# Shaping a nanobody against a DUF4286 protein

The target is a DUF4286 domain-containing protein from unclassified Bacteroidota: MGEGPPNENQRSKTETPERETPTPKPPRMVIYEVNLAVESDRVNEYSAWLEEHVREMLELDGFENAALYARSSPEDTPDEDADAPDRVPEGERHWTVHYHLDSREALDRYLDEDADAMRADADSGGSGGAFFDSATVTERRVLESRKVFSHQER

The starting binder is a nanobody: QVQLVESGGGLVQAGGSLRLSCAASRRTDSLKAMAWFRQAPGKEREFVAKIGLKLGTTTYGDSVKGRFTISRDKGKNTVYLQMDSLKPEDTAVYYCAAARRYYGTVSEELFDYWGQGTQVTVSS

Co-folded model of the target and the binder:
């Protein structure tokens, strides 16, 4: 008595059942986005702190990885002197951190249980306190995955 | 229930070094953080160091930064506290603690399991 694969379903070619779109709800991956404005003359100090802060965030349940981005507009000219040793940039830099979480539930748990503590560290700049005036969270967003488009090479 | 067993305490001269160990009595996938706290006579218990068991992220109390190093034994729920440049003010009972969740803060009520403590005495 064999139990072959379910090929017998394929012989009923009238499988025009309703698309099962109503209920298959896989967990959604989410991105927790934190947008920052950082005073340009404090960028090096803040960056060092932020990288350690991001690493600590990744210890939390459901935080899978993170990426730090510098924001600019498409019209901006790249700053070829950014690494000059005595340069003091004016204005502020705009950064974005994306935290990739495995579910919205993980984000909700973070917001309910850990965010106040992690935000207090960010507001105090760890040991310095000086970061209160040098960096501002300008926006927090939740990005929920809808569809991933990939380039299949051939 | 997890039981934590500290070892490595003792008497040491100022400027010396000591290494503490803390082992969980059984391996459990549910532990997410381990930490050291200390309590000197007449003082409240003070946070010393924490390590996240997912990535090994370390956090230190201000009074020990640069002198103490927390580390872990990969694959086992065992952590170490290397204490260098010891001062008489480091004299205390050192407690190992463990938590089933990683939290961004270091309040002692967030730790689910506690060891019995090991005495460290730093003579002047």
């Amino acid at each position: 008595m064999g139990e072959g694969p379910p090929n017998e379903n394929q012989r009923s070619k009238t499988e025009t059942p309703e698309r099962e779109t109503p209920t298959p709800k896989p967990p959604r991956m989410v991105i927790y986005e934190v947008n920052l404005a950082v005073e340009s003359d404090r960028v090096n100090e803040y960056s060092a702190w932020l990288e350690e802060h991001v690493r600590e965030m990744l210890e939390l349940d459901g935080f899978e990885n993170a990426a730090l981005y510098a924001r600019s507009s498409p019209e901006d000219t790249p700053d070829e002197d950014a690494d000059a040793p005595d340069r003091v940039p004016e204005g502020e830099r705009h950064w974005t951190v994306h935290y990739h979480l495995d579910s919205r539930e993980a984000l909700d748990r973070y917001l309910d249980e850990d965010a106040d503590a992690m935000r207090a560290d960010a507001d105090s700049g760890g040991s310095g306190g000086a970061f209160f005036d040098s960096a501002t969270v300008t926006e927090r967003r939740v990005l929920e995955s809808r569809k991933v488009f990939s380039h299949q090479e051939r | 229930q997890v039981q934590l067993v500290e070892s490595g305490g003792g008497l040491v001269q100022a400027g010396g070094s000591l290494r503490l160990s803390c082992a969980a009595s059984r391996r459990t996938d549910s532990l997410k953080a381990m930490a050291w706290f200390r309590q000197a006579p007449g003082k409240e218990r003070e946070f010393v160091a924490k390590i996240g068991l997912k990535l090994g992220t370390t956090t230190y109390g201000d009074s020990v930064k640069g002198r103490f190093t927390i580390s872990r034994d990969k694959g086992k729920n065992t952590v170490y506290l290397q204490m260098d440049s010891l001062k008489p003010e480091d004299t205390a009972v050192y407690y190992c603690a463990a938590a089933r969740r990683y939290y961004g803060t270091v309040s002692e009520e967030l730790f689910d399991y506690w060891g019995q403590g090991t005495q460290v005495t730093v003579s002047s």

The site is mostly helical and acidic. The binder's CDR2 loop lies around target Glu59, while CDR3 reaches from target Glu56 across to Asp114 and Ala117. Numbering is sequential along each chain and follows no antibody scheme.

All structures and binding outcomes here are computed, not measured. Each round swaps binder residues in the best design so far, called the reference.

## The CDR2 and CDR3 footprint

Q: In round 1, does tyrosine in place of Gly52 cost affinity for the target?

A: Yes, predicted affinity drops sharply. Gly52 in CDR2 only grazes target Glu59, and with tyrosine no reliable complex emerges. The loop may have no room for a side chain here.

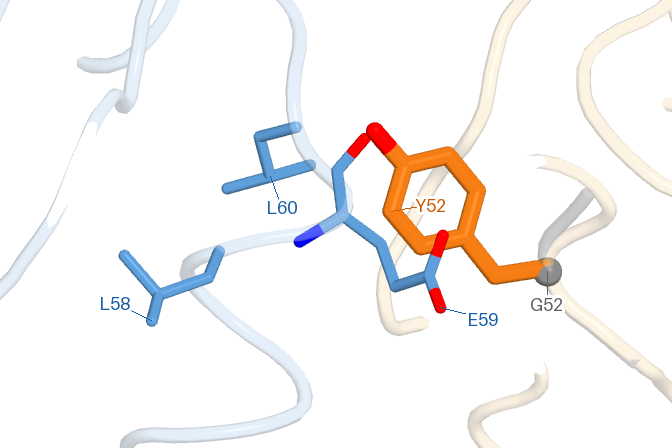
Tyrosine (orange) in place of Gly52 (gray), overlaid on the reference pose, with target Leu58, Glu59 and Leu60 (blue). Throughout, dashed lines are the polar contacts of just the one model drawn; the description keeps to bonds found in a majority of the models.

Q: I need a binder at least as good as the reference. Does round 2, with glutamine in place of Lys50 and serine in place of Thr105, clear that bar?

A: No, it is predicted to fall far short. Lys50 forms a salt bridge with target Glu56, and Thr105 rests against target Ala117. The variant finds no convincing placement. Losing the charge pair may be responsible, but neither swap is tested alone.

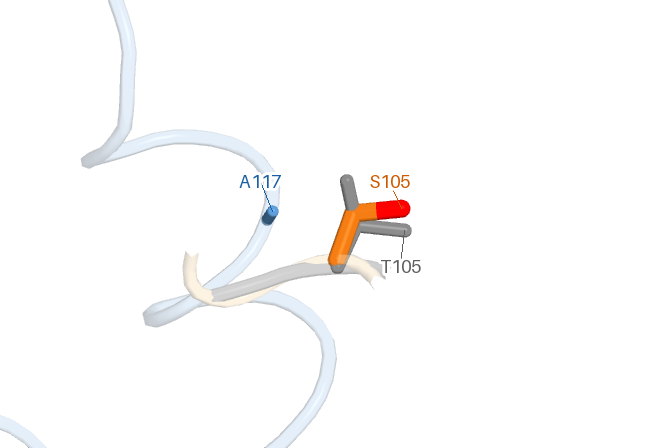
Serine in place of Thr105, overlaid on the reference pose, with target Ala117.

Q: Does binding rise in round 3, with lysine in place of Tyr102?

A: No, modelled binding falls steeply. Tyr102 in CDR3 lies against target Glu56, Glu59 and Leu60 and hydrogen-bonds to Glu56. Lysine leaves the pose uncertain. Despite the nearby acids, this spot seems to prefer a firm packing surface to a flexible, charged chain.

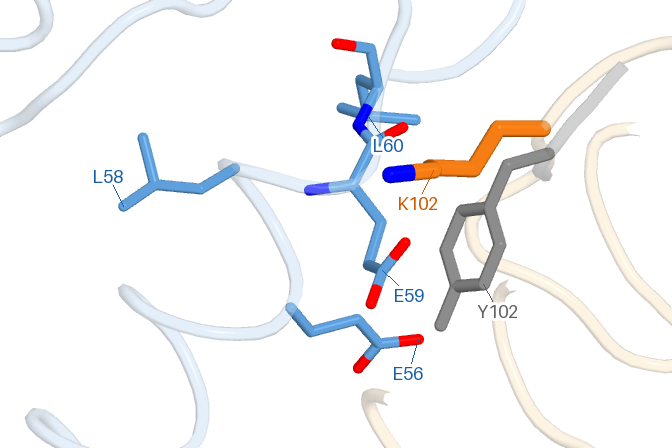
Lysine in place of Tyr102, overlaid on the reference pose, with target Glu56, Glu59 and Leu60.

Q: In round 4, does the nanobody bind better with proline in place of Lys54?

A: No, it is predicted to bind far worse, with no dependable pose. Lys54 hydrogen-bonds to the backbone of target Leu58, Leu60 and Phe63, and its own backbone bonds to target Glu59. Proline cannot donate hydrogen bonds, so it probably dismantles this network.

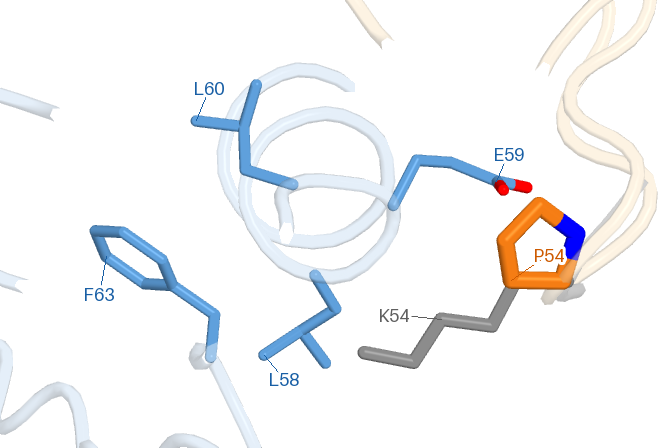
Proline in place of Lys54, overlaid on the reference pose, with target Leu58, Glu59, Leu60 and Phe63.

Q: Could you tell me whether round 5, with histidine in place of Gly104 and serine in place of Thr105, is likely to hurt the interaction?

A: No, it is expected to help, and both swaps enter the reference. Where Gly104 made only glancing contact, histidine hydrogen-bonds to target Glu56 and Asp121 and nestles against Met118. Serine gives up most of threonine's contact with target Ala117. The ring's bridging of two helical stretches may explain the gain, though the swaps are not separated.

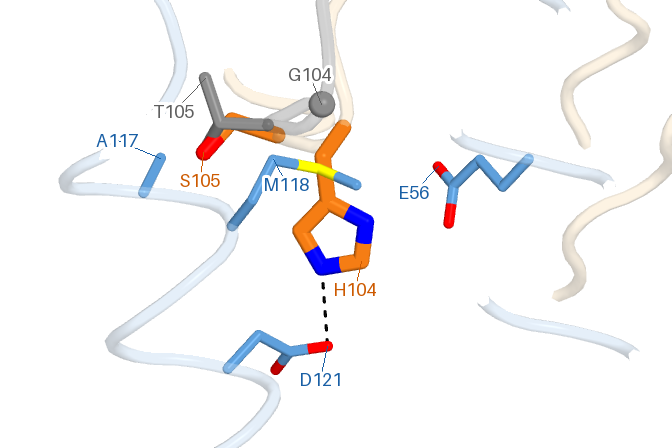
Histidine in place of Gly104 and serine in place of Thr105, with target Glu56, Ala117, Met118 and Asp121.

Q: Does round 6, with lysine in place of Gly52 and valine in place of Ser105, lose or gain affinity?

A: It loses a great deal of predicted affinity, and no clear binding mode remains. Gly52 and Ser105 only brush target Glu59 and Ala117, respectively, so lost contacts explain little. Crowding at position 52 would fit round 1, although valine may contribute.

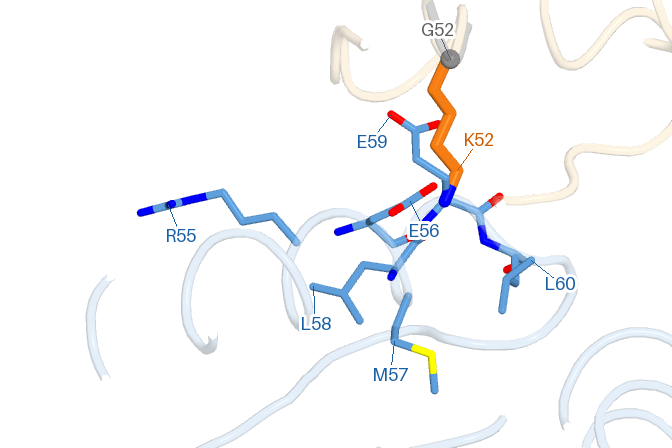
Lysine in place of Gly52, overlaid on the reference pose, with target Arg55 through Leu60.

Q: In round 7, is affinity lost with leucine in place of Lys50 and tryptophan in place of Tyr102?

A: Yes, the computed loss is large, and the pose is unresolved. Lys50 now hardly reaches target Glu56, while Tyr102 still hydrogen-bonds to it and leans on target Glu59. Tryptophan may be too bulky, or leucine may suit the acidic surroundings poorly.

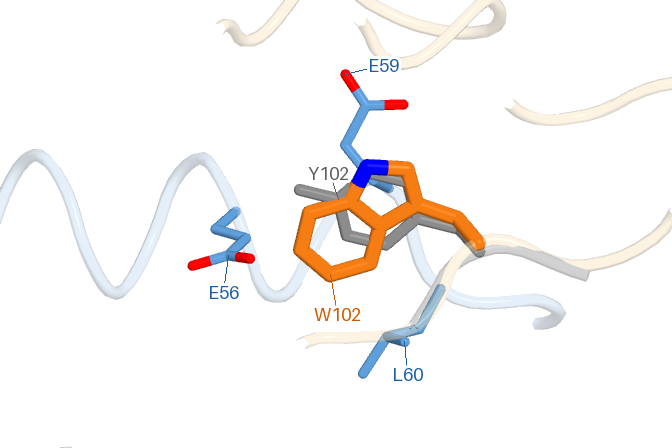
Tryptophan in place of Tyr102, overlaid on the reference pose, with target Glu56, Glu59 and Leu60.

## Around target Arg55 and Glu59

Q: Does round 8, with aspartate in place of Thr57, at least match the reference?

A: Yes, it surpasses it in predicted binding and becomes the new reference. Thr57 sat against target Glu56 and Glu59 and hydrogen-bonded to the latter. Aspartate instead forms a salt bridge with target Arg55, a positive charge among the acids.

The binder also shifts. Lys32 in CDR1 now meets target Glu59 and Leu60 and pairs with Asp61, while binder Arg101 leaves the like-charged target Arg109. These better charge pairings plausibly outweigh the hydrogen bonds lost to Glu59, including one from the backbone of binder Gly56.

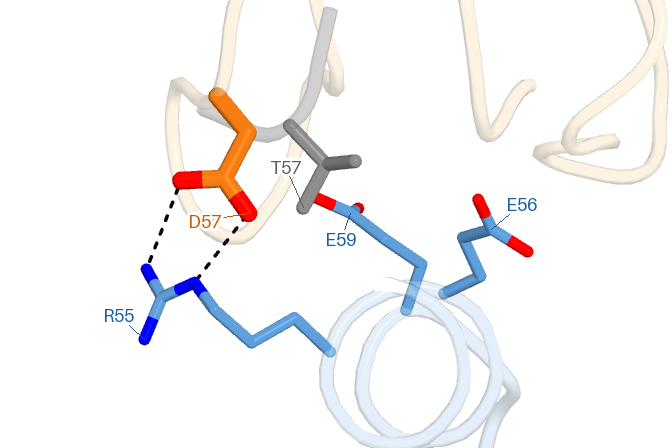
Aspartate in place of Thr57, with target Arg55, Glu56 and Glu59.

Q: Does binding rise in round 9, with glutamate in place of Gly52 and tyrosine in place of Leu53?

A: No, predicted binding plunges, leaving no trustworthy pose. Both original residues merely skim target Glu59. Glutamate could crowd the loop and repel that acid, though tyrosine's share is unknown.

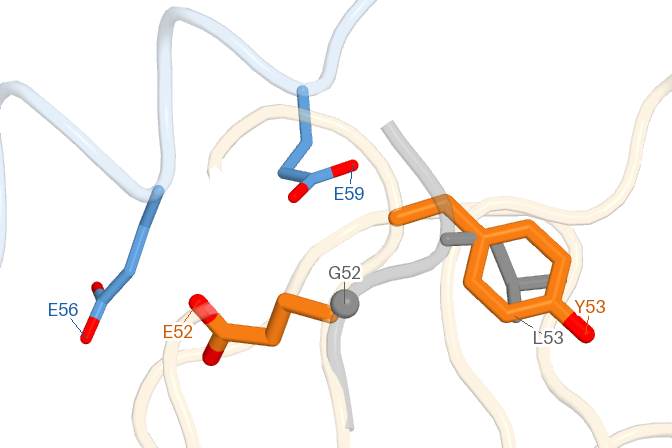
Glutamate in place of Gly52 and tyrosine in place of Leu53, overlaid on the reference pose, with target Glu56 and Glu59.

Q: In round 10, is binding better with isoleucine in place of Leu55?

A: No, it is modelled as worse. Leucine touches target Arg55, Leu58 and Glu59, whereas isoleucine misses Leu58. The pose moves, adding backbone bonds from binder Gly56 and Asp57 to target Glu59 but removing the contacts of binder Lys32. Branching closer to the backbone apparently fits less well.

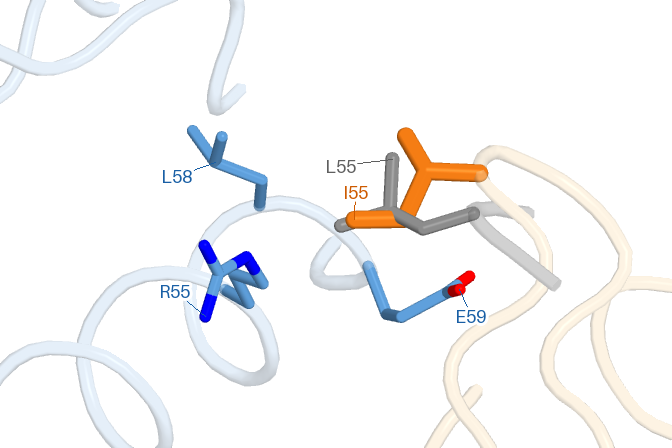
Isoleucine in place of Leu55, with target Arg55, Leu58 and Glu59.

Q: Is round 11, with glutamate in place of Asp57 and phenylalanine in place of Tyr103, likely to hurt the interaction?

A: Yes, it is predicted to hurt badly. Glutamate loses the salt bridge to target Arg55, although its backbone and that of binder Gly56 gain bonds to target Glu59. Binder Lys32 and Leu55 also lose packing. Phenylalanine keeps tyrosine's contacts with target Ala117, Met118 and Asp121, which casts suspicion on the longer acid without isolating it.

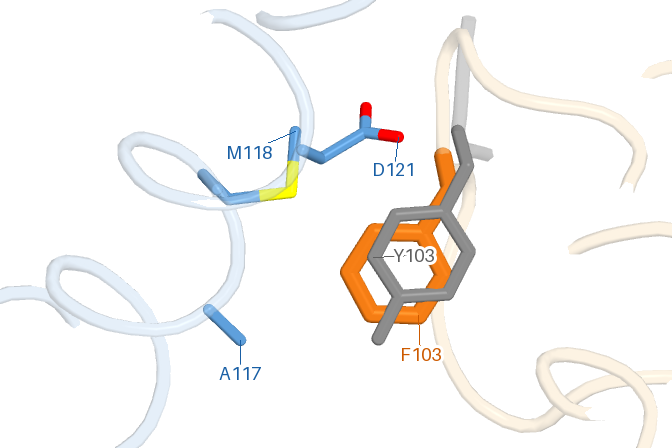
Phenylalanine in place of Tyr103, with target Ala117, Met118 and Asp121.

## CDR3 near target Met118 and Asp121

Q: Could you say whether round 12, with asparagine in place of Tyr103 and threonine in place of His104, loses or gains affinity?

A: It loses heavily in computed affinity and cannot be placed reliably. Tyr103 covers target Ala117, Met118 and Asp121, while His104 by now hydrogen-bonds to target Glu56 and Ser127 and, through its backbone, Asp121. Two smaller side chains probably cannot span the same surface.

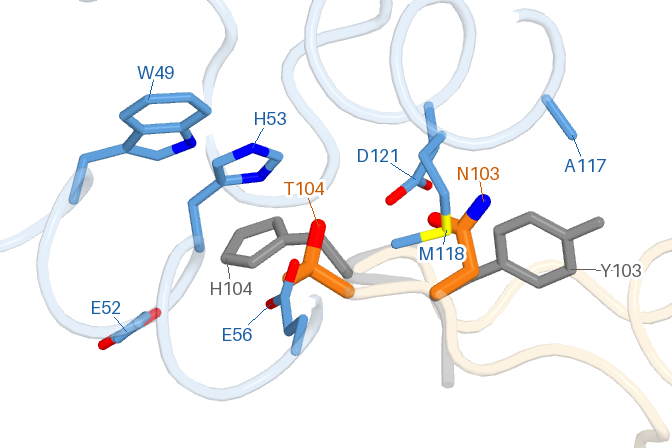
Asparagine in place of Tyr103 and threonine in place of His104, overlaid on the reference pose, with target Glu56, Ala117, Met118 and Asp121.

Q: In round 13, does proline in place of Tyr102 cost affinity?

A: No, predicted affinity increases, and proline joins the reference. Tyr102 at this stage touches target Glu56 and Glu59 without its earlier hydrogen bond. Proline keeps both contacts and adds the nonpolar target residues Leu60 and Met118. The backbone of binder Leu53 gains a bond to target Glu59, and binder His104 trades target Gly126 for Glu52. The compact ring likely fits this patch and may steady the loop.

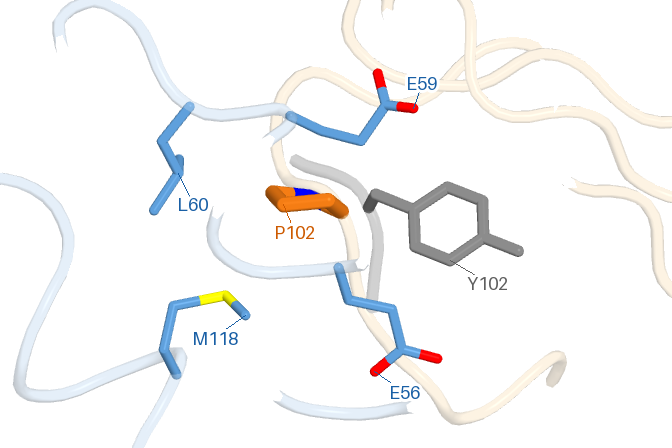
Proline in place of Tyr102, with target Glu56, Glu59, Leu60 and Met118.

Q: Does round 14, with proline in place of Ser105, clear the bar set by the reference?

A: No, its modelled binding falls far short. Ser105 now hydrogen-bonds to target Asp121 through both side chain and backbone. Proline makes no lasting contact, and binder Arg101 loses packing against target Asp114. Removing serine's hydroxyl and backbone NH probably costs more than a new backbone bond from binder His104 to target Glu56 repays.

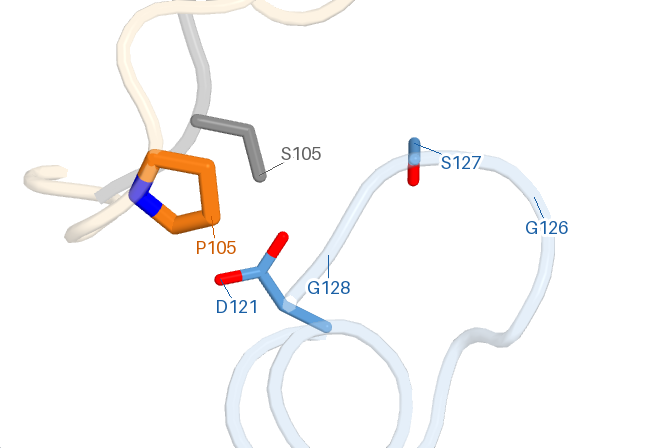
Proline in place of Ser105, with target Asp121, Gly126, Ser127 and Gly128.

## Along target Leu58 to Phe63

Q: Does binding rise in round 15, with tyrosine in place of Leu55 and arginine in place of Tyr103?

A: No, it is predicted to fall sharply, with no settled pose. Leu55 fits against target Arg55, Leu58 and Glu59, and Tyr103 against target Ala117, Met118 and Asp121. Extra bulk at the first patch or charge on the partly nonpolar second could each be responsible.

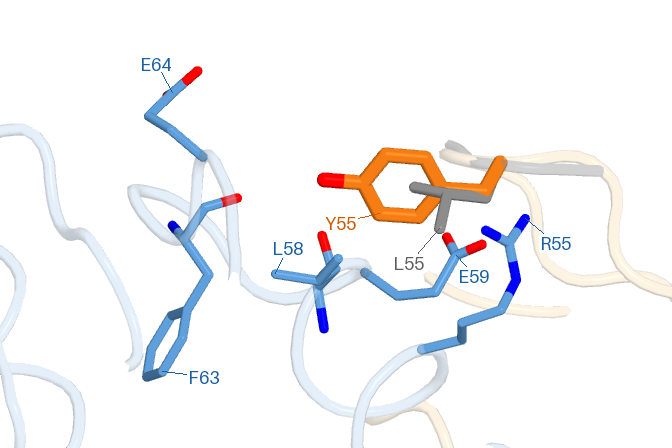
Tyrosine in place of Leu55, overlaid on the reference pose, with target Arg55, Leu58 and Glu59.

Q: In round 16, does the nanobody bind better with glutamate in place of Lys54?

A: No, computed binding is far worse, and no credible complex appears. Lysine's amino group can donate hydrogen bonds to the backbone carbonyls of target Leu58, Leu60 and Phe63. Glutamate cannot, and it brings negative charge near target Glu59. As in round 4, the missing donor is a likely cause.

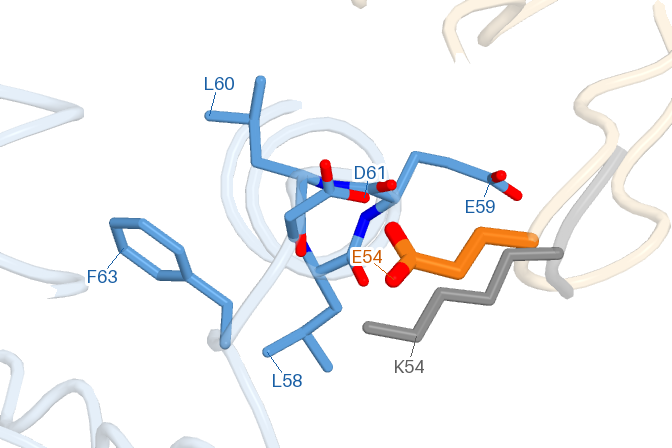
Glutamate in place of Lys54, overlaid on the reference pose, with target Leu58, Glu59, Leu60 and Phe63.

Q: Could you tell me whether round 17, with leucine in place of Lys32, is likely to hurt the interaction?

A: Yes, it is expected to weaken binding. Leucine still touches target Leu60 but loses Glu59 and the salt bridge to Asp61, and binder Lys54 no longer rests against target Leu58. Nonpolar contact alone seems unable to replace the charge pair.

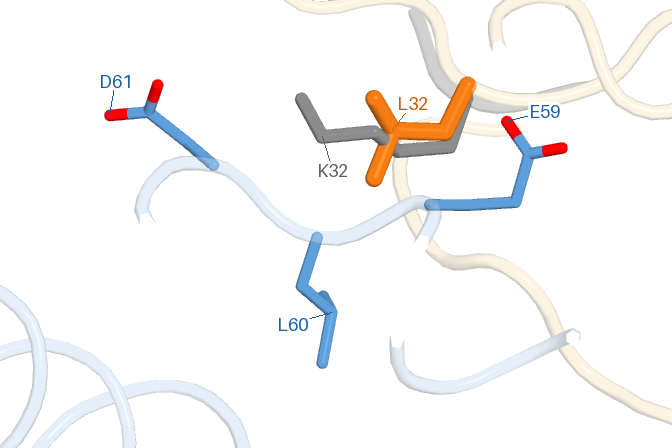
Leucine in place of Lys32, with target Glu59, Leu60 and Asp61.

## The whole interface

The best design is the reference from round 13, carrying Asp57, Pro102, His104 and Ser105: QVQLVESGGGLVQAGGSLRLSCAASRRTDSLKAMAWFRQAPGKEREFVAKIGLKLGDTTYGDSVKGRFTISRDKGKNTVYLQMDSLKPEDTAVYYCAAARRPYHSVSEELFDYWGQGTQVTVSS

Its interface is modelled with confidence, and it is predicted to bind far better than the starting nanobody.

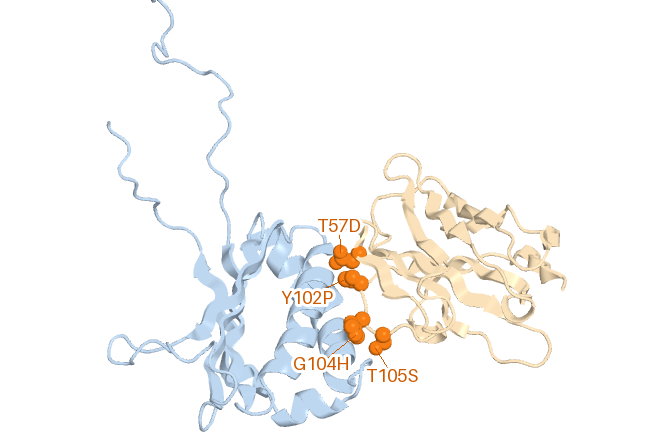
The final complex, with the target pale blue, the binder pale orange and the side chains that differ from the start as orange spheres.

In CDR2, the predictions favor lysine at 54 to donate hydrogen bonds to the target's backbone, leucine at 55 to reach target Leu58, and a short acid at 57 to pair with target Arg55. In CDR1, they favor a positive charge at 32 facing target Asp61.

In CDR3, they favor compact proline at 102 against target Leu60 and Met118, and serine at 105 bonding to Asp121. Tyrosine at 103 covers target Ala117 and Met118, and histidine at 104 links target Glu56 and Asp121, though neither position is varied alone. Binder Arg101 pairs with target Asp114 but is never swapped.

The predictions argue against proline at 54 or 105, glutamate at 54, isoleucine at 55, leucine at 32 and lysine at 102. Glycine looks safest at 52, since every variant replacing it fares far worse. Although the site is acidic, charge appears useful only where it meets a specific partner.